The target is a DUF1805 domain-containing protein from Planctomycetia: MFREGIWILMDLNDFKKTCHQLERPLLVISGSKGCLTCGYLSMDSFERNGDAAAIVRGVNTYEEMLLALVQEVSSRAEALGVQVGMTGEAALKLLR

The starting antibody Fv, with each chain numbered sequentially: VH: EVTLKESGPALVKPTQTLTLTCTFSGFSLSLFEIGGGWIRQPPGKALEWLANIYHHDRKTYNPSLKNRLTISKDTSKNQVVLTMTNMDPVDTATYYCARVGIRSFDVWGQGTMVTVSS VL: DIQMTQSPSSLSASVGDRVTITCLASEDIDGVLAWYQQKPGKAPKLLIYAADNLQSGVPSRFSGSGSGTDYTLTISSLQPEDFATYYCQQTYGFKATFGGGTKVEIK

A model of the two together, with the target as the first chain:
Amino acid sequence: MFREGIWILMDLNDFKKTCHQLERPLLVISGSKGCLTCGYLSMDSFERNGDAAAIVRGVNTYEEMLLALVQEVSSRAEALGVQVGMTGEAALKLLR
Amino acid sequence: EVTLKESGPALVKPTQTLTLTCTFSGFSLSLFEIGGGWIRQPPGKALEWLANIYHHDRKTYNPSLKNRLTISKDTSKNQVVLTMTNMDPVDTATYYCARVGIRSFDVWGQGTMVTVSS
Amino acid sequence: DIQMTQSPSSLSASVGDRVTITCLASEDIDGVLAWYQQKPGKAPKLLIYAADNLQSGVPSRFSGSGSGTDYTLTISSLQPEDFATYYCQQTYGFKATFGGGTKVEIK
């Protein structure tokens, strides 16, 4: 989002944010339709349960999750338009 | 077509501060993420990453050079600027700017050779 | 800091050969690895991003694979224009580290 002459990442007020600090932080951002997660979580589990989920890798903060490329997309998330290679921010807009 | 061009001095004396400017052409700030990075390569040696700046003004630096580097951007001039303090002959290298795409450098400038000598 | 160990440092191969180049990360980089080709006197060119995604315009004989700490670039059938130095690069946590490079020479 371009605002006041600078790019601003989307605000996450409509999303539930979860962080469990392990050796690396386990990060999840959930919208009403599905979630964006870090590399700790398994796509196989999301697929079996019918979740709309996308995974971004190499991230330590929510900000980094928004900037990272989606590496994996569940079938339900794909049906909402989420694609491998889009930014986490773009994916979250579809999962809101 | 997106192109990048480095500009700055070809010769710097030891202890001086180097300022390099990268000018982006061929894309709009409103259509693409504006992120810039700097990479150097001493003659005959491997690539070494220096710094990145992302469209939301987040900056990351090579930890071994962090105290010597400052990266900034001027969106009105479509430029990314690197400042490196206390230059030494070992810093002699070709300096590249590159567009920081998504977790990669997807467009590179031609590079500019910077020689550090008395 | 994450160290990248690239091997071999150089190799010679014939046109048509399958060539593999490896990068080992000092810790898990979670798949955020890119590969670059650099010809003498030229800037590097992105080949592969995020371990296995082929950059637009790159010939399909180039492929990437790997996960965790171990990553591989493969050229399925080496061509004369593939004579170059290849670099891997990780960006875990949005800080980058390049490997030492692999010089590919055509016999």
């Amino acid at each position: 989002m371009f605002r006041e002459g600078i790019w601003i990442l989307m605000d996450l007020n409509d999303f539930k944010k979860t962080c469990h600090q392990l050796e690396r932080p386990l990060l999840v951002i959930s919208g009403s339709k599905g979630c964006l997660t870090c590399g700790y979580l398994s796509m196989d589990s999301f697929e079996r349960n019918g979740d709309a989920a996308a995974i971004v890798r190499g991230v330590n903060t929510y900000e980094e999750m928004l900037l990272a490329l989606v590496q994996e997309v569940s079938s339900r998330a794909e049906a909402l338009g989420v694609q491998v290679g889009m930014t986490g921010e773009a994916a979250l807009k579809l999962l809101r | 077509e997106v192109t990048l061009k480095e500009s700055g001095p070809a010769l710097v004396k030891p202890t001086q501060t180097l300022t390099l400017t990268c000018t982006f052409s061929g894309f709009s700030l409103s259509l693409f993420e504006i992120g810039g990075g700097w990479i150097r390569q001493p003659p005959g040696k491997a690539l070494e990453w220096l710094a990145n700046i992302y469209h939301h003004d987040r900056k990351t630096y090579n930890p071994s050079l962090k105290n010597r580097l400052t990266i900034s951007k001027d969106t009105s001039k479509n430029q990314v600027v690197l400042t490196m303090t206390n230059m030494d002959p070992v810093d002699t290298a070709t300096y590249y700017c590159a567009r920081v795409g998504i977790r990669s450098f997807d467009v590179w400038g031609q590079g500019t050779m910077v020689t550090v000598s008395s | 800091d994450i160290q990248m160990t690239q091997s071999p440092s150089s190799l010679s191969a014939s046109v048509g050969d399958r060539v593999t180049i490896t990068c080992l990360a000092s810790e898990d980089i979670d798949g955020v690895l890119a590969w670059y080709q650099q010809k003498p006197g030229k800037a590097p060119k992105l080949l592969i991003y995020a371990a296995d995604n082929l950059q637009s315009g790159v010939p399909s004989r180039f492929s990437g694979s790997g996960s965790g700490t171990d990553y591989t670039l493969t050229i399925s059938s080496l061509q004369p224009e593939d004579f170059a130095t290849y670099y891997c690069q990780q960006t875990y946590g949005f800080k980058a580290t390049f490997g030492g490079g692999t010089k590919v020479e055509i016999k």

All structures and effects described here come from computation, and none has been measured in an experiment.

## Heavy S30N

Heavy Ser30, in CDR-H1, only grazes target Trp7. What does the longer asparagine do here?

Predicted binding is about the same, and the starting design remains the incumbent, or best so far. Asn30 makes no lasting contact, suggesting a peripheral position. Heavy His55 and His56 gain contacts with target Thr87 and Glu89, respectively, without evident benefit.

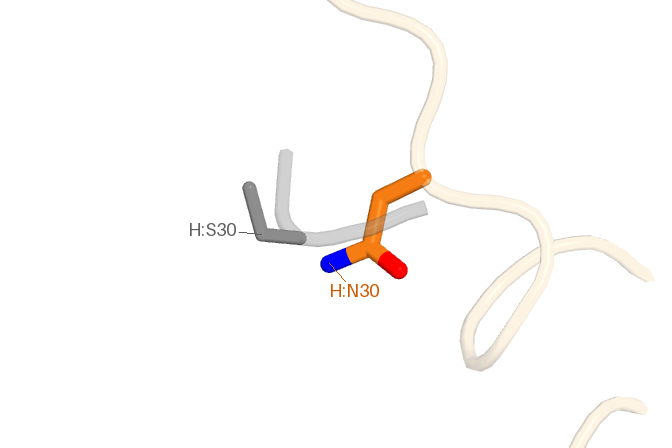
Heavy S30N with the old binder overlaid on the new pose, the old side chain gray and the new orange; target residues, blue in close-ups, are too distant to appear. Dashes in these pictures mark polar contacts in a single prediction; the discussion ignores those that don't recur across predictions.

## Light Y92F and G93F

In CDR-L3, light Tyr92 lies against target Arg24, Gly58 and Asn60, hydrogen-bonding to Arg24 and Asn60. Light Gly93 shares a backbone hydrogen bond with target Gly58. What if both become phenylalanine?

Predicted affinity decreases sharply, and the pair is dropped. No reliable bound structure emerges. Losing the tyrosine hydroxyl or crowding the glycine's close backbone approach could each be responsible.

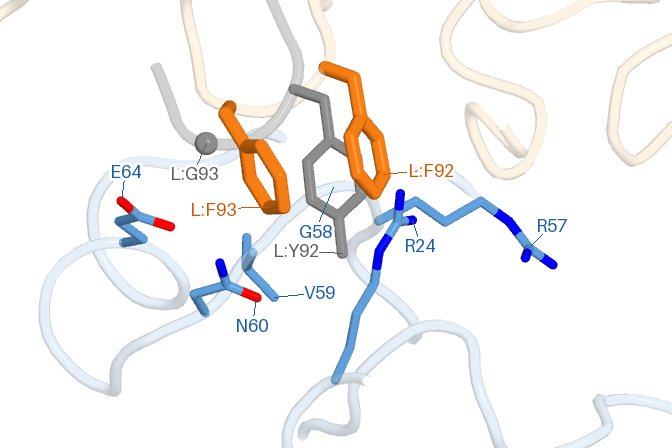
Light Y92F and G93F near target Arg24, Gly58 and Asn60.

## Heavy H55Q

Heavy His55, in CDR-H2, rests against target Trp7. How does a flexible glutamine compare with the ring?

Computed binding holds level, so the incumbent stays. Gln55 touches target Leu67 and hydrogen-bonds to its backbone. Heavy His56 gains a hydrogen bond to target Glu89, while light Tyr92 loses one to target Arg24. The gains and losses may cancel.

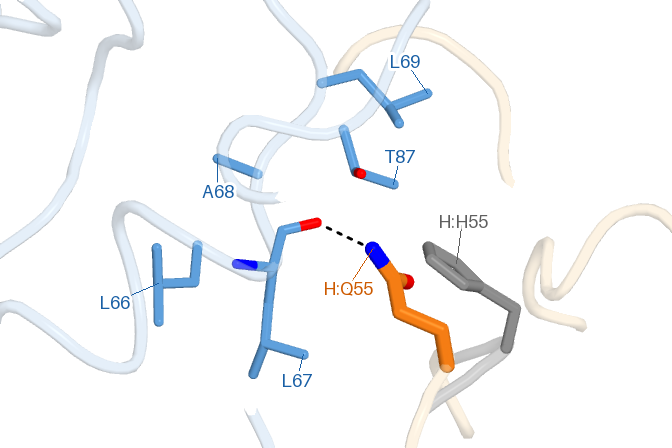
Heavy H55Q near target Leu67 and Thr87, with the old binder overlaid on the new pose.

## Heavy I102N

Heavy Ile102, in CDR-H3, makes a hydrophobic contact with target Leu69. What follows when polar asparagine takes its place?

The mutant is a far better predicted binder and becomes the incumbent. Asn102 still touches target Leu69. Heavy Ser30 now meets target Phe2 and heavy Glu33 meets target Trp7, while light Val32 leaves target Gly58. An amide may suit a partly exposed site and let the heavy chain settle differently, but the contacts do not fully explain so large a gain.

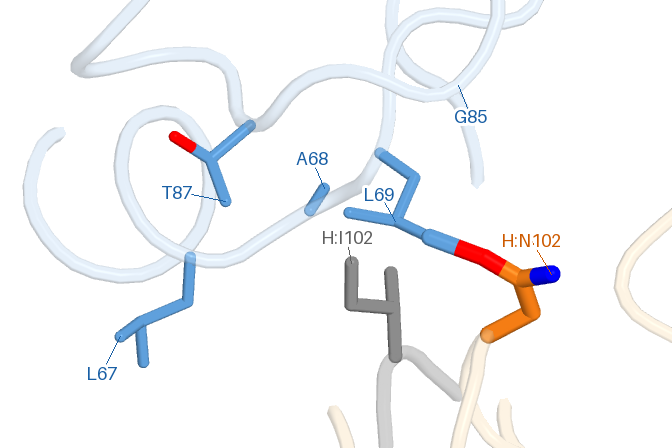
Heavy I102N beside target Leu67, Ala68 and Leu69.

## Heavy R58Y and light T91D

Heavy Arg58, in CDR-H2, forms salt bridges with Glu63 and Glu64 on a target helix. Light Thr91, in CDR-L3, has no stable contact. How do tyrosine and aspartate fare in their respective places?

Predicted binding is stronger, and both substitutions are carried forward. The salt bridges vanish, but heavy Tyr58 and Tyr54 now lie against target Leu67, and light Asp91 brushes target Gly58. Heavy Glu33 shifts from target Trp7 to Thr87, while heavy Ser30 and His55 release target Phe2 and Trp7. Covering a leucine may be worth more than exposed charge pairs, though neither substitution can be credited alone.

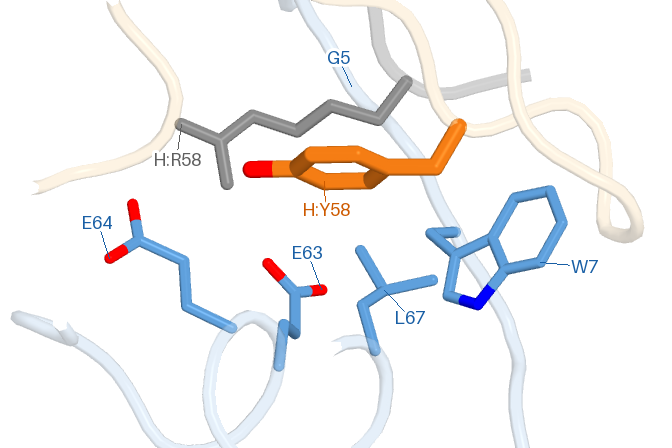
Heavy R58Y near target Glu63, Glu64 and Leu67.

## Heavy K59A and light E27D

Heavy Lys59, in CDR-H2, has no persistent target partner, whereas light Glu27, in CDR-L1, forms a salt bridge with target Arg24. Does shortening both matter?

Predicted affinity hardly moves, and neither substitution is kept. Ala59 is still uninvolved and Asp27 preserves the bridge, so either acid length apparently serves.

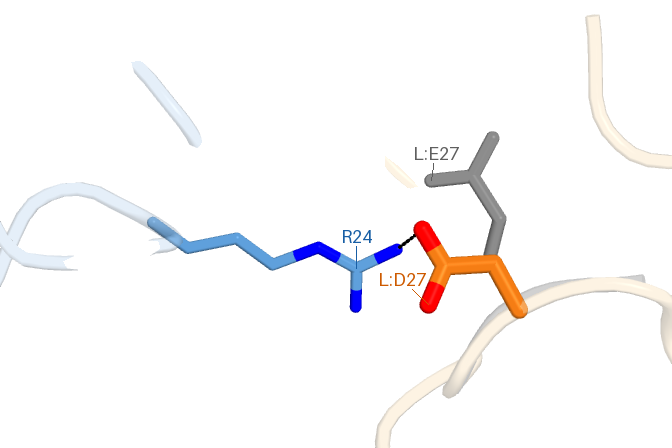
Light E27D beside target Arg24.

## Light D28E

Light Asp28, in CDR-L1, hydrogen-bonds through its backbone to target Arg24. What does glutamate's extra methylene change?

The substitution is computed to be neutral, leaving the incumbent in place. Glu28 makes the same backbone bond, which probably explains why side-chain length matters little.

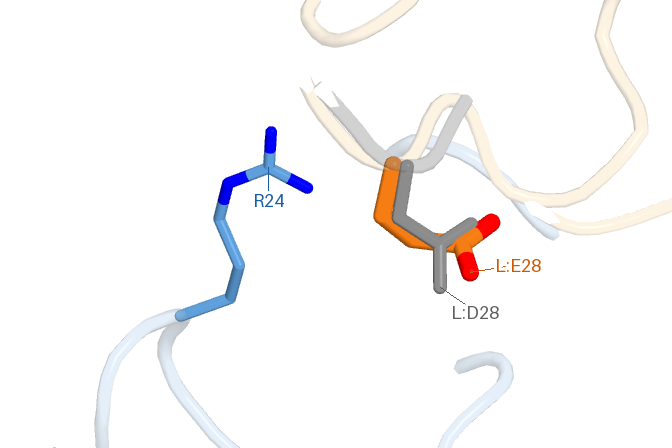
Light D28E beside target Arg24.

## Heavy R103Y and light A50K

Heavy Arg103, in CDR-H3, hydrogen-bonds to the backbone of target Arg57 and Gly58. Light Ala50, in CDR-L2, just reaches target Gln71. What comes of tyrosine at the first site and lysine at the second?

Computed binding goes down steeply, and the pair is discarded. Lys50 touches and hydrogen-bonds to target Gln71, but Tyr103 retains only the bond to target Arg57. Light Asp30 and Tyr92 also lose their hydrogen bonds to target Gly58 and Asn60. Disruption along this target loop likely outweighs the new contact.

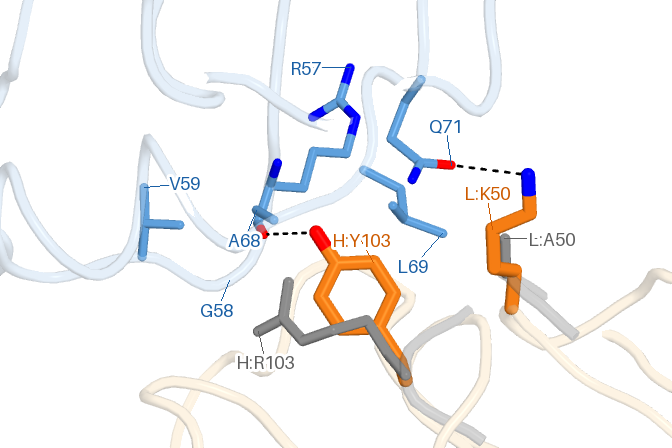
Heavy R103Y and light A50K near target Arg57, Gly58 and Gln71.

## Heavy R103Y and light V32E

Light Val32, in CDR-L1, leans on target Arg57, whose backbone heavy Arg103 holds. What happens when R103Y is paired with a glutamate there?

This mutant is a much poorer predicted binder and is set aside. Tyr103 lies against target Ala68 and Leu69, bonding to the latter's backbone. Glu32 touches target Arg57 and Gly58 and hydrogen-bonds to Gln71. However, the same light Asp30 and Tyr92 bonds disappear, and heavy Tyr54 leaves target Leu67. The repeated losses cast suspicion on R103Y without isolating it.

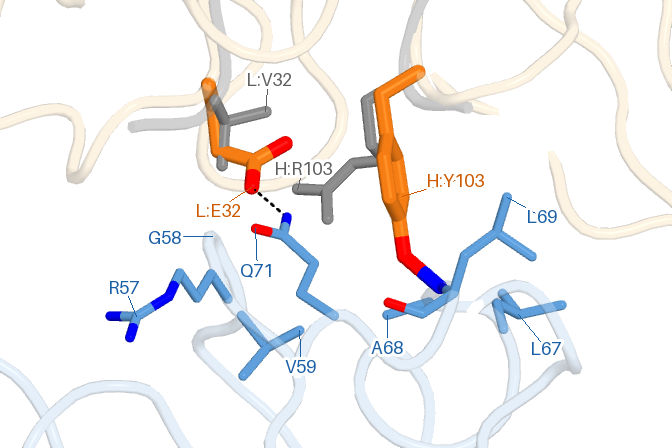
Heavy R103Y and light V32E near target Arg57, Gly58, Leu69 and Gln71.

## Heavy D57G

Heavy Asp57, in CDR-H2, sits against target Trp7 in the incumbent. What is the effect of removing its side chain?

Predicted binding is essentially unchanged, and aspartate stays. Gly57 only skims target Ile8, suggesting that the contact between acid and aromatic ring contributes little.

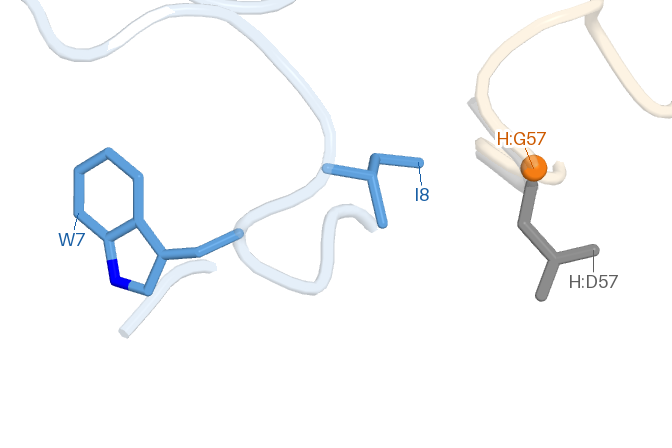
Heavy D57G near target Trp7 and Ile8.

## Heavy Y61I and light Y92D

Heavy Tyr61, in CDR-H2, has no regular target contact. Light Tyr92 covers target Arg24, Gly58 and Asn60 and hydrogen-bonds to Asn60. How does the design respond to isoleucine and aspartate, respectively?

The pair is computed to be highly unfavorable and is not kept. The complex cannot be modelled with confidence. Loss of the light Tyr92 ring is a plausible cause, though heavy Y61I could disturb the antibody itself.

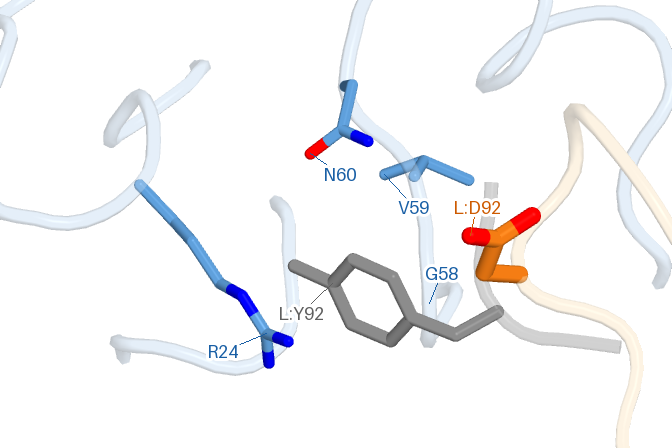
Light Y92D overlaid on the earlier design's pose, near target Arg24, Gly58 and Asn60.

## Heavy H56D and Y58R

In CDR-H2, heavy His56 touches target Leu9 and heavy Tyr58 touches target Leu67. What if the first becomes aspartate and the second returns to arginine?

Predicted affinity decreases greatly, so the incumbent stands. Asp56 lies against target Trp7 and Leu9, and Arg58 against target Leu67, without its former salt bridges. Placing charges on hydrophobic groups probably carries a desolvation cost, although each substitution's share is unknown.

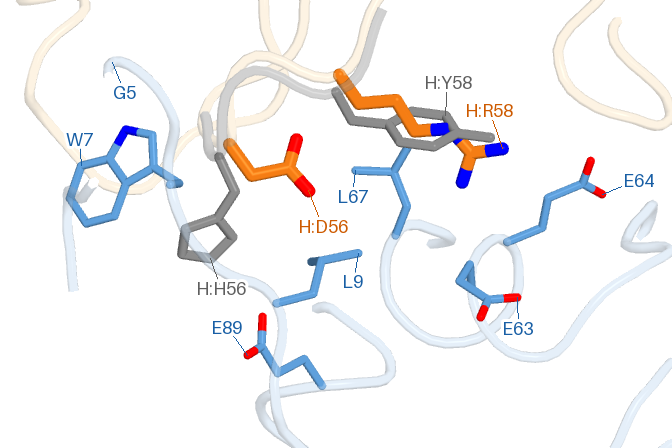
Heavy H56D and Y58R near target Trp7, Leu9, Glu63, Glu64 and Leu67.

## Heavy R103E and light F94I

Heavy Arg103 bonds to the target backbone at Arg57 and Gly58, while light Phe94, in CDR-L3, nestles against target Glu64, Leu67 and Ala68. Where do a charge reversal and a smaller hydrophobic side chain lead?

Predicted binding is far weaker, and both substitutions are rejected. With no dependable structure, the reasons are tentative: glutamate cannot donate arginine's hydrogen bonds, and isoleucine may cover the target helix less well.

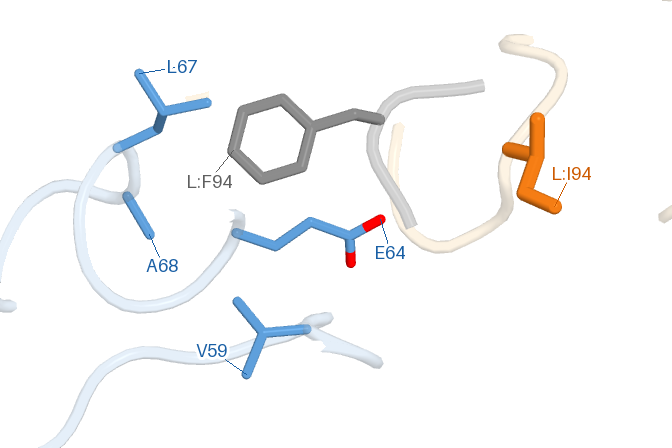
Light F94I overlaid on the earlier design's pose, near target Glu64, Leu67 and Ala68.

## Heavy R103L

Here heavy Arg103, the partner of target Arg57 and Gly58, changes alone. How does nonpolar leucine do?

Computed binding goes down, and arginine is retained. Leu103 makes only glancing contact with target Arg57, and light Asp30 and Tyr92 again lose their bonds to target Gly58 and Asn60. This suggests that arginine both holds the target loop and steadies it for the light chain.

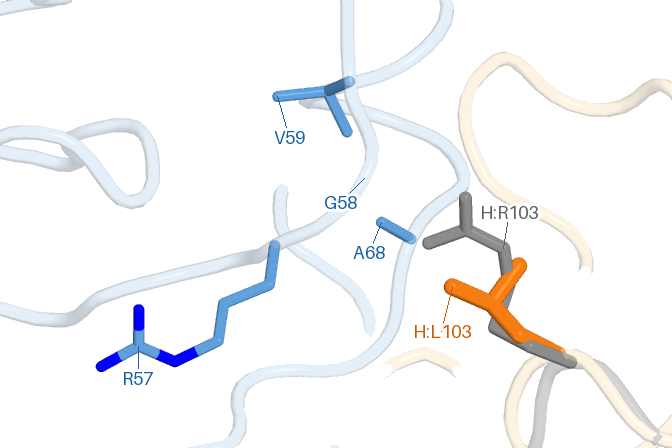
Heavy R103L near target Arg57, Gly58 and Val59.

## Heavy G101Y and light I29V

Heavy Gly101, in CDR-H3, has no consistent contact, and light Ile29, in CDR-L1, lightly brushes target Arg24. What results from adding a tyrosine ring at one and trimming the other to valine?

Predicted affinity increases, and the mutant becomes the incumbent. Tyr101 lies against target Phe2 and Leu69, while Val29 still only brushes target Arg24. Heavy Leu31 gains contact with target Phe2 and Glu4, and heavy Phe32 pairs its backbone with that of target Arg3, although heavy Glu33 leaves target Thr87. The ring plausibly fills a gap and helps CDR-H1 engage the target's N-terminus, but I29V may also contribute.

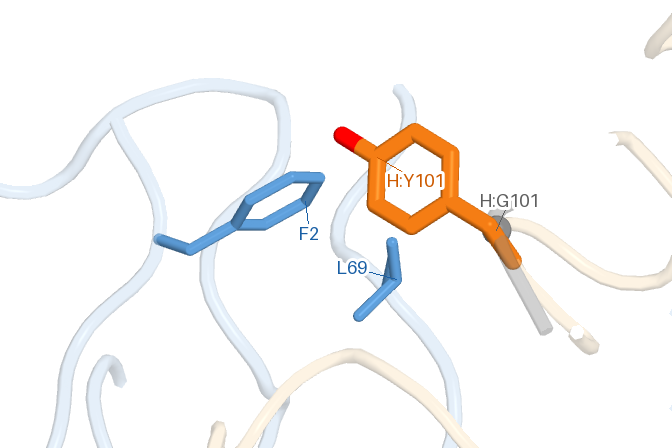
Heavy G101Y beside target Phe2 and Leu69.

## What the predictions favor

The best design carries heavy R58Y, G101Y and I102N with light I29V and T91D, and is a far better predicted binder than the start: VH: EVTLKESGPALVKPTQTLTLTCTFSGFSLSLFEIGGGWIRQPPGKALEWLANIYHHDYKTYNPSLKNRLTISKDTSKNQVVLTMTNMDPVDTATYYCARVYNRSFDVWGQGTMVTVSS VL: DIQMTQSPSSLSASVGDRVTITCLASEDVDGVLAWYQQKPGKAPKLLIYAADNLQSGVPSRFSGSGSGTDYTLTISSLQPEDFATYYCQQDYGFKATFGGGTKVEIK

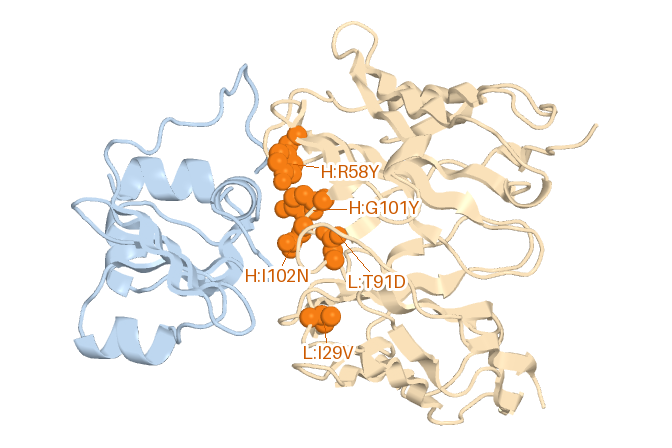
The final complex, with the target pale blue, the binder pale orange and side chains that differ from the start as orange spheres.

The predictions favor a precise polar grip on the target loop from Arg57 to Asn60. Heavy Arg103 donates hydrogen bonds to its backbone, light Asp30 pairs with target Arg57, light Tyr92 offers a ring and a hydrogen bond to target Asn60, and light Gly93 allows a close backbone approach. Nearby, either acid at light 27 can pair with target Arg24.

Around target Phe2, Leu67 and Leu69, the favored side chains are aromatic, at heavy 58, heavy 101 and light 94, though the evidence for each comes from paired substitutions. The clearest single gain is the small amide of heavy Asn102, which in the final model touches target Leu69 and hydrogen-bonds to Gln71. Heavy residues 31 to 34, His55 and His56 complete the interface along the target's N-terminal segment.

The computed results argue against replacing heavy Arg103, even when new contacts appear elsewhere. Less directly, they warn against altering light residues 92 to 94 or placing charges at heavy 56 and 58 together. The substitutions tried at heavy 30, 55, 57 and 59 and light 27 and 28 leave predicted binding about where it is.